Side-chain replacements in a minibinder against an Rha family phage regulatory protein

The target is a phage regulatory protein of the Rha family, from Bacillota.

Target sequence: MTKLKEERTARVQAERTNAILMHVNKTYTATEIAKELGFKSAIALNNDLGSRKIQFRQNDTWLLYSRYADCGYVEIKQEVLDNGKVIYHRRFTQLGREWLVKIYNKEQLKASVN

Starting binder sequence: SERLERQLRAVRSILRKRGRPRLIEDALAYLRLVARRKGGRPLTEDEFDDFYAEFQANAGPNAEPIYEELRRAFQ

Computed backbone of the complex, before any changes:
């Protein structure tokens, strides 16, 4: 009984992991995430994430709090300008997108039950 | 294009007015790079939004007014 259910659960998780790996190169801007979640702008999304203690502001940038920072939710893309200067862009990974969707769907479900 | 140059001049003027002059050259260099990749056309609001969110946009009480003023240049 329990062994069969655990084997089915492991198979489903392995298939989900493979789908995530197939999407590993796809990243999303904060604007794309904001539109998907119904925010008017990337700034609105970032401020809401800050109010939820998911990320904090440091030196004009947003950083995930440590409990989220090593989960593969974001990556930094490098852009080299014509003058040789390097600038960095934060992008959400497919895992990061799915994580944020779950957070906001959970909040919506709780609100509708009340 | 003339509209693109107006967009870039507006970004320079607003960042200077809002006390962020050290961001101007990097912002313009990046926005010109995006525009060049698009064939030199004027930038869209979505392209500006991506820039602002990813160019280490200010978080805090002044971030939203600065964003809204800049965004109008891309409408």
């Amino acid at each position: 009984m329990t062994k069969l259910k655990e084997e089915r659960t492991a198979r489903v998780q392995a298939e989900r992991t493979n789908a995530i790996l197939m999407h590993v190169n796809k990243t999303y801007t904060a604007t794309e995430i904001a539109k998907e979640l119904g925010f008017k702008s990337a700034i609105a999304l970032n401020n809401d994430l800050g109010s939820r203690k998911i990320q904090f502001r440091q030196n004009d940038t947003w950083l995930l709090y440590s409990r989220y920072a090593d989960c593969g939710y974001v990556e930094i893309k490098q852009e080299v300008l014509d003058n040789g200067k390097v600038i960095y862009h934060r992008r959400f990974t497919q895992l990061g997108r799915e994580w944020l969707v779950k957070i906001y769907n959970k909040e919506q479900l709780k609100a509708s039950v009340n | 294009s003339e509209r693109l140059e107006r967009q870039l001049r507006a970004v320079r003027s607003i960042l200077r007015k809002r006390g962020r002059p050290r961001l101007i050259e990097d912002a313009l260099a990046y926005l010109r790079l995006v525009a060049r990749r698009k064939g030199g056309r004027p930038l869209t609001e979505d392209e500006f939004d991506d820039f602002y969110a990813e160019f280490q946009a200010n978080a805090g009480p002044n971030a939203e007014p600065i964003y809204e003023e800049l965004r109008r240049a891309f409408q």

All complexes described here are computed models, and every binding outcome is a prediction rather than a measurement.

Mutant 1. The D46N replacement is predicted to be about neutral for affinity. In the binder's third helix, D46 forms a salt bridge with target K35, whereas the uncharged asparagine only grazes target T31 and K35. Binder Q56 meanwhile gains packing against target I43 and hydrogen bonds to target N46 and N47, which may offset the loss. The starting design remains the running best.

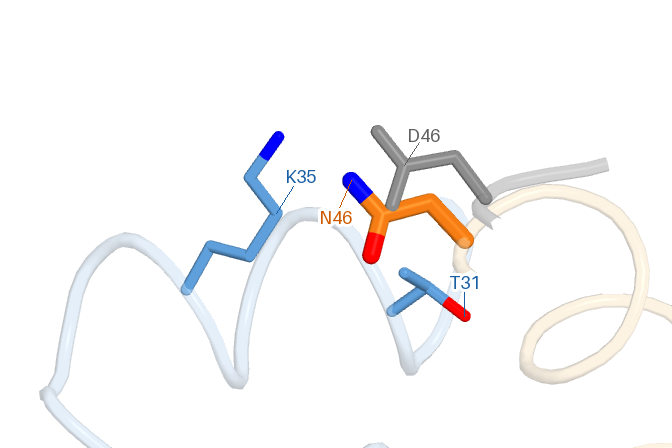
D46N beside target T31 and K35, with the old side chain in gray, the new one in orange and target residues in blue. The close-ups each come from a single predicted structure, whose polar contacts are dashed; the text follows the consensus of the predictions, so the two can differ.

Mutant 2. Carrying E25P, the binder is expected to bind like the running best. Neither glutamate nor proline makes a lasting target contact from this position in the second helix. Proline often disrupts helices, but it shows no apparent cost or benefit here and is not kept.

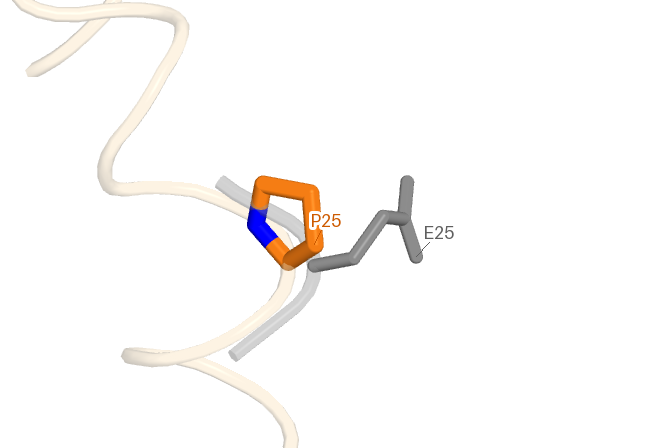
E25P, with no target residue near enough to be drawn.

Mutant 3. One would expect the A63Y mutant to bind about as tightly as the running best. The loop alanine only brushes target I43, while the larger tyrosine packs against it. An added contact thus need not improve a design, and alanine stays.

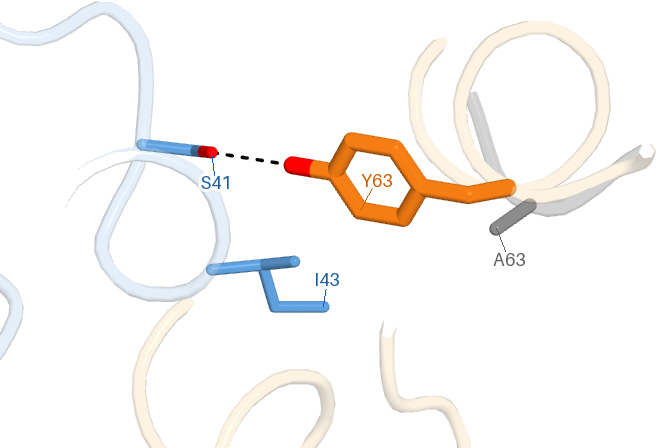
A63Y with target S41 and I43, the old binder superimposed on the new pose.

Mutant 4. For E54L, the predicted effect on binding is favorable. Glutamate in the third helix rests against target H89; leucine keeps that contact and also engages target I87. A nonpolar side chain plausibly suits this strand surface better than a carboxylate, which is costly to withdraw from water. Elsewhere, binder D49 gains packing against target S41, and binder A57 a backbone hydrogen bond to target R57. The mutant becomes the running best.

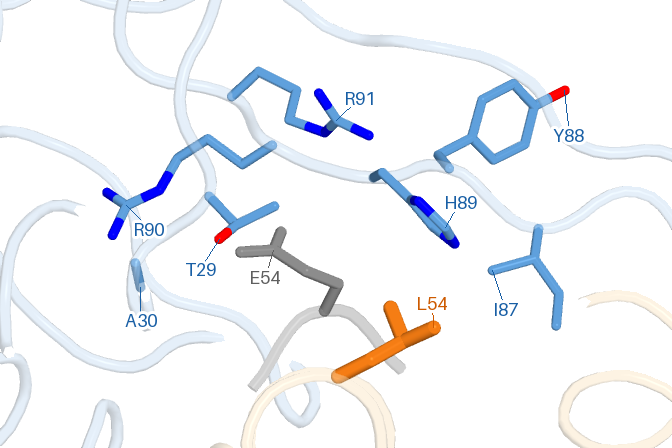
E54L among target T29, A30, I87, Y88, H89, R90 and R91.

Mutant 5. According to the structural model, A59G decreases binding. The loop alanine lightly touches target R57, glycine holds no steady contact, and binder Y30 loses its packing against target H89. So faint a contact hardly explains the decline, and alanine may instead help to shape the loop. It is retained.

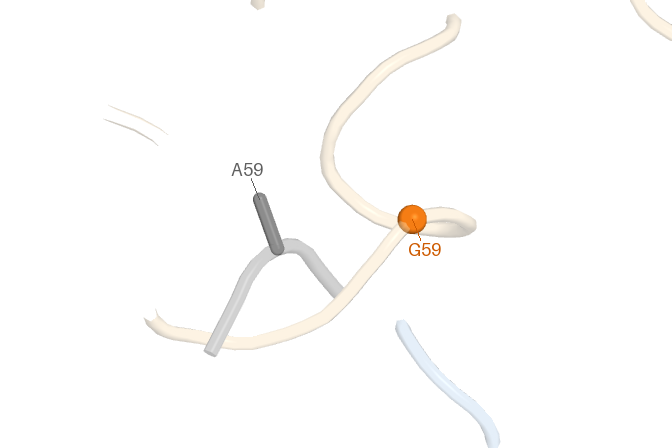
A59G, with the old binder superimposed on the new pose and no target residue near enough to be drawn.

Mutant 6. The Y30R replacement greatly reduces predicted affinity. From the second helix, tyrosine lies against target L81 and H89, but with arginine the binder cannot be placed reliably. A flexible, charged side chain is probably a poor substitute for an aromatic ring on this patch. Y30 stays.

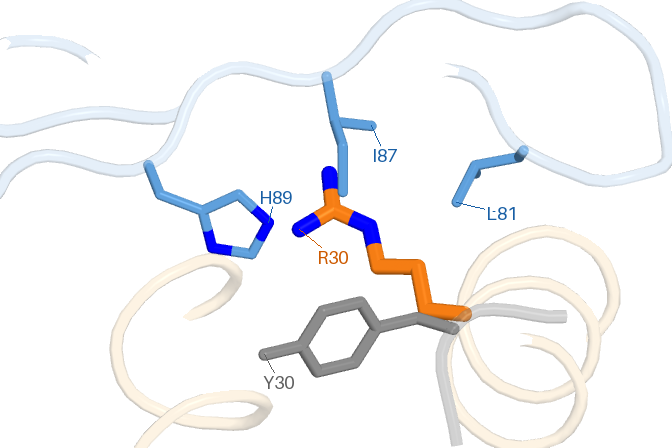
Y30R with target L81, I87 and H89.

Mutant 7. Carrying L54F, the binder is predicted to bind far worse than the running best. Leucine fits against target I87 and H89, whereas phenylalanine leaves the binding arrangement uncertain. Since leucine outperforms both glutamate and phenylalanine, the site seems to reward nonpolar character only within limits of size and shape. Leucine is carried forward.

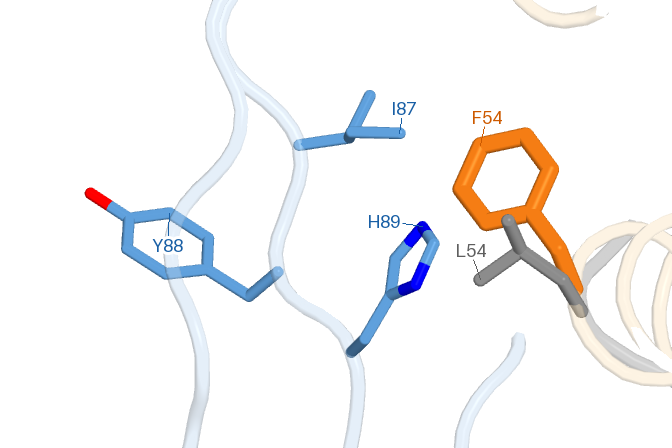
L54F with target I87, Y88 and H89.

Mutant 8. The A57D mutant would be expected to bind about as tightly as the running best. In the loop after the third helix, alanine makes a backbone hydrogen bond to target R57 and packs against target D60; aspartate only skims both. The contacts do not explain why this loss is tolerated, and the replacement is not adopted.

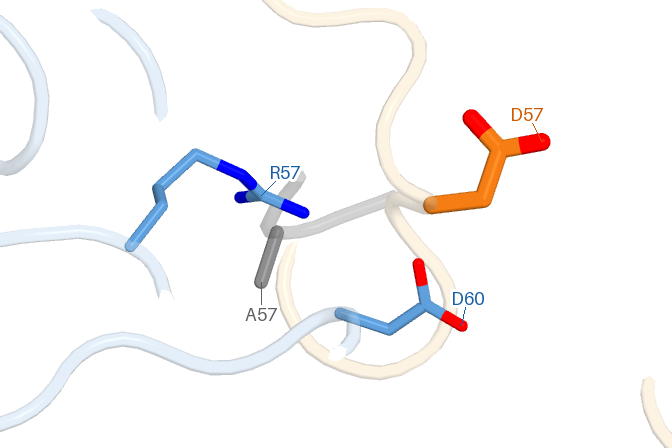
A57D with target R57 and D60, the old binder superimposed on the new pose.

Mutant 9. For D46E, the computed verdict on binding is strongly unfavorable. Aspartate packs against target T31 and K35 and forms a salt bridge with the lysine, while glutamate yields no dependable model of the complex. Because the similarly sized asparagine is tolerated in the starting design, length may matter more than charge here. D46 is kept.

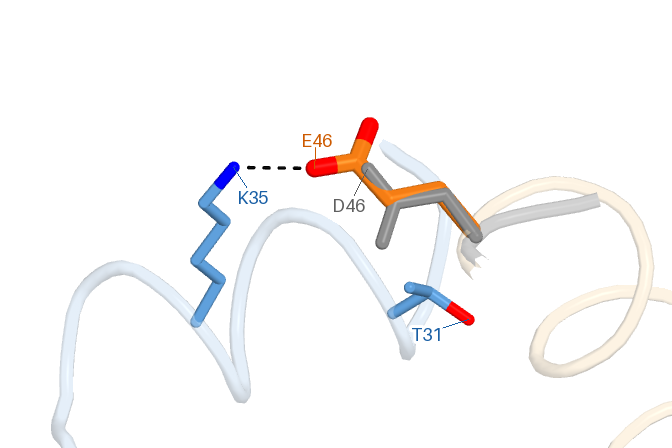
D46E with target T31 and K35.

Mutant 10. In the model, F55Q sharply decreases binding. This phenylalanine in the third helix rests on target I87, and with glutamine the binder's position becomes uncertain. A polar amide presumably cannot supply the same hydrophobic packing against isoleucine. The running best is unchanged.

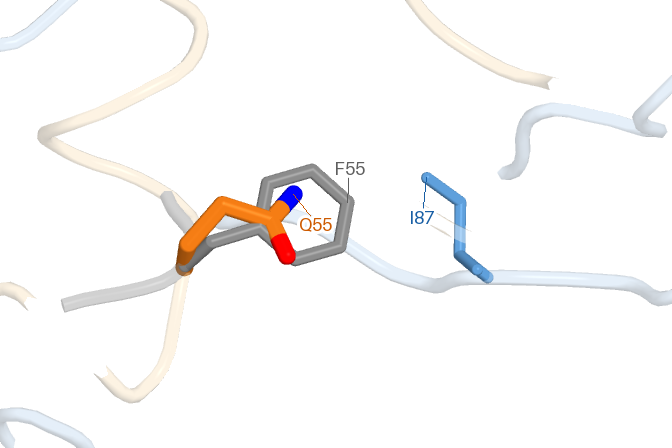
F55Q with target I87.

Mutant 11. The A59N replacement reduces predicted affinity. Asparagine gives up alanine's light touch on target R57 without finding a stable partner, and binder A57 loses its backbone hydrogen bond to that arginine. With both a smaller and a larger residue faring worse, alanine may best support the local loop conformation, and it stays.

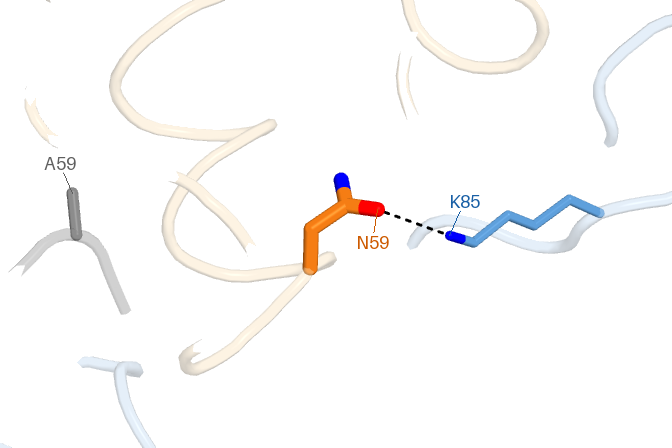
A59N with target K85, the old binder superimposed on the new pose.

Mutant 12. With D49Y, the binder is expected to bind far worse than the running best. From the third helix, aspartate hydrogen-bonds to target T31 and the backbone of target A42, packing against both and against target S41. Tyrosine gives no trustworthy placement, probably because its bulky ring cannot reproduce these close polar contacts. It is discarded.

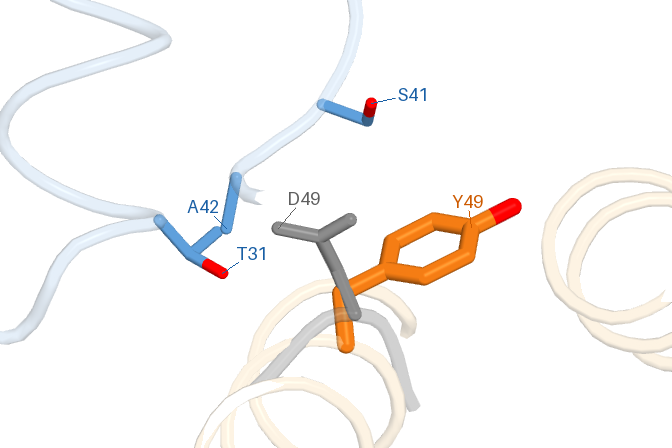
D49Y with target T31, S41 and A42.

Mutant 13. One would expect the D49H mutant to bind far more weakly than the running best. Histidine is smaller than tyrosine and can form hydrogen bonds, yet it too leaves the complex poorly defined. The bonds to target T31 and the A42 backbone appear to call for a compact carboxylate, and aspartate is retained.

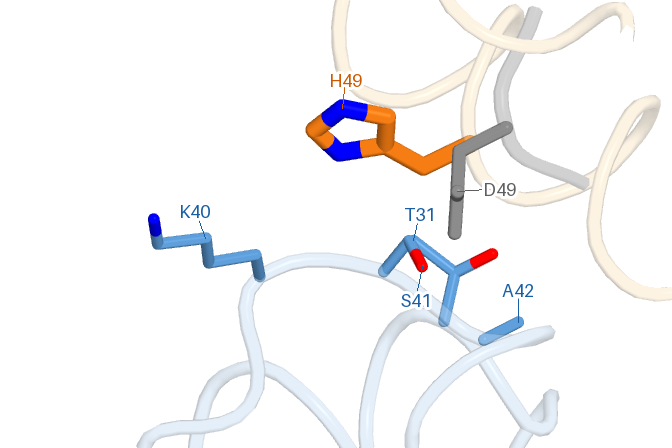
D49H with target T31, K40, S41 and A42, the mutant superimposed on the earlier design's pose.

Mutant 14. For Q56F, the predicted verdict on binding is favorable. The loop glutamine only grazes target I43 and R57, and phenylalanine has no persistent target contact. Binder D50 gains a hydrogen bond to target H89, while binder Y30 and Y67 lose their packing against target H89 and S41, respectively. These contacts do not clearly explain the gain, which may be indirect. Q56F joins E54L in the running best.

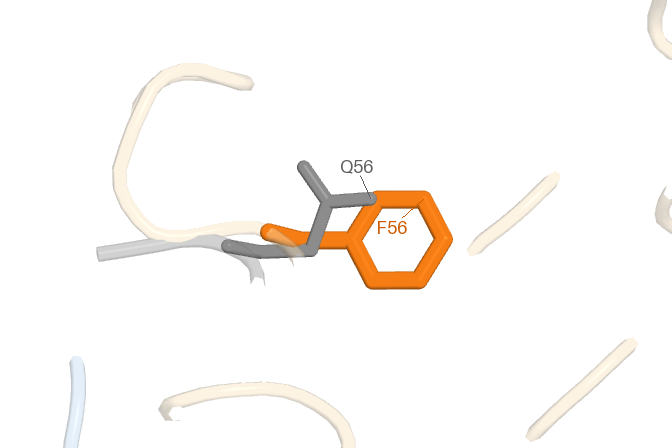
Q56F, with no target residue near enough to be drawn.

Mutant 15. According to the structural model, D49S greatly decreases binding. Aspartate's hydrogen bonds to target T31 and A42 give way to faint contacts with those residues and target S41, and binder D50 loses its backbone hydrogen bond to target T31. Serine is small, so bulk alone cannot explain the losses at position 49; the reach and charge of aspartate probably both count. D49 stays.

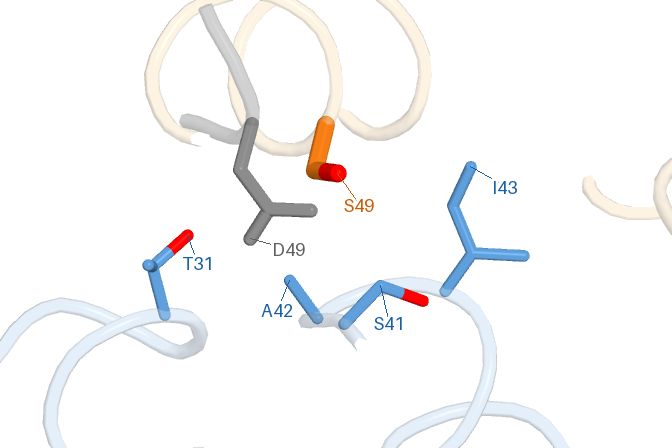
D49S with target T31, S41, A42 and I43.

Mutant 16. The A57D replacement, now made in the presence of Q56F, greatly reduces predicted affinity. Alanine's backbone hydrogen bond to target R57 is exchanged for a salt bridge with it and a hydrogen bond to target W62. Binder D50 also gains hydrogen bonds to target T29 and T31 but loses the one to target H89. The new bonds look attractive and do not account for the decline. The contrast with mutant 8 suggests that a replacement's effect depends on its neighbors, and aspartate is again set aside.

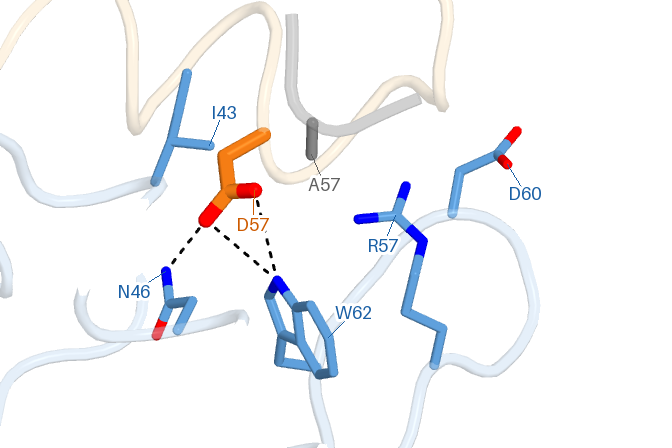
A57D with target I43, N46, R57, D60 and W62.

Mutant 17. Carrying D50Q, the binder is predicted to bind far worse than the running best. Glutamine at this third-helix position keeps the backbone hydrogen bond to target T31 and packs against target T29, but lacks aspartate's hydrogen bond to target H89. Binder L54 also loses its packing against target I87, so the longer, neutral side chain may disturb how the helix sits. D50 is kept.

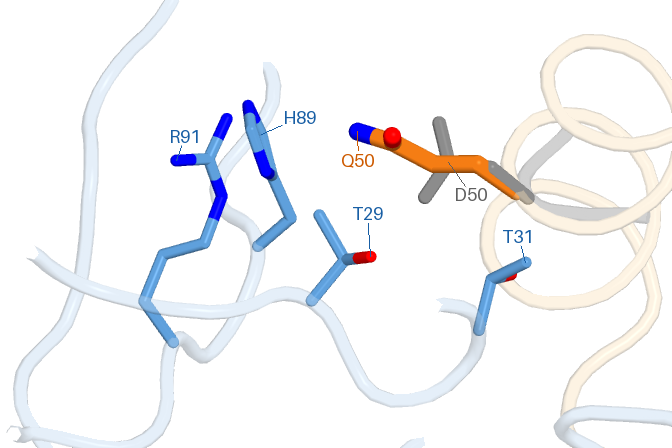
D50Q with target T29, T31, H89 and R91.

Mutant 18. One would expect the A57V mutant to bind more tightly than the running best. Valine preserves the backbone hydrogen bond to target R57 and adds packing against target R57, D60, T61 and W62. Binder A53 now meets target I43 and binder A59 gains a backbone hydrogen bond to target R57, although binder N58 loses packing against target D60. A small, branched, nonpolar side chain seems to fill this site better than alanine or aspartate, and the replacement is adopted.

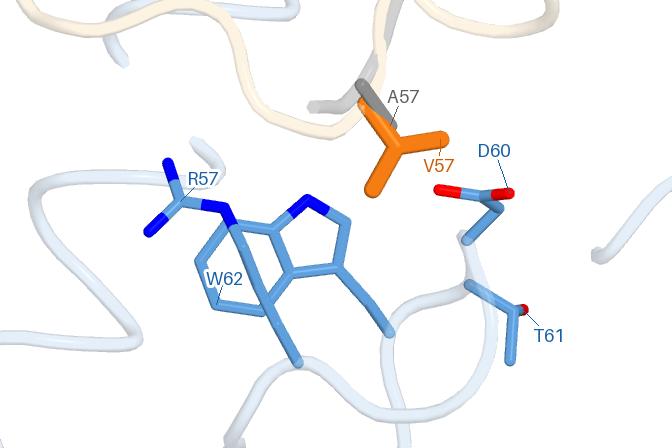
A57V with target R57, D60, T61 and W62.

The best design overall is E54L/Q56F/A57V. It is predicted to bind far better than the starting design, and its interface is modeled with confidence.

Final binder sequence: SERLERQLRAVRSILRKRGRPRLIEDALAYLRLVARRKGGRPLTEDEFDDFYALFFVNAGPNAEPIYEELRRAFQ

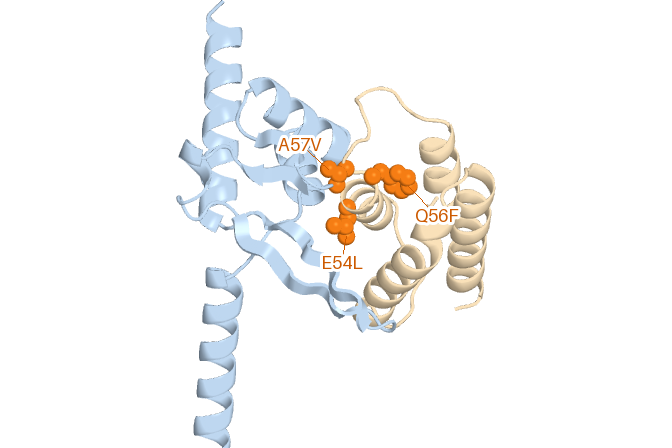
The whole final complex, with the target in pale blue, the binder in pale orange and the E54L/Q56F/A57V side chains as orange spheres.

The predictions favor a binder whose third helix combines short polar side chains with well-fitted hydrophobic ones. On the polar side, they favor aspartate at 49 for target T31 and the A42 backbone, aspartate at 50 for target H89, and aspartate or asparagine at 46 near target K35. Against the target's strands, they favor leucine at 54 on target I87 and H89, phenylalanine at 55 on target I87, and the second helix's tyrosine at 30 on target L81. In the binder's loop, they prefer valine at 57 against target R57 and W62, alanine at 59 and, for less clear reasons, phenylalanine at 56.

The same predictions argue against lengthening positions 46 and 50, replacing the aspartate at 49, enlarging 54 to phenylalanine, or trading the rings at 30 and 55 for flexible polar side chains. They also disfavor glycine or asparagine at 59, and aspartate at 57 once the binder carries F56, even though it forms a salt bridge with the target.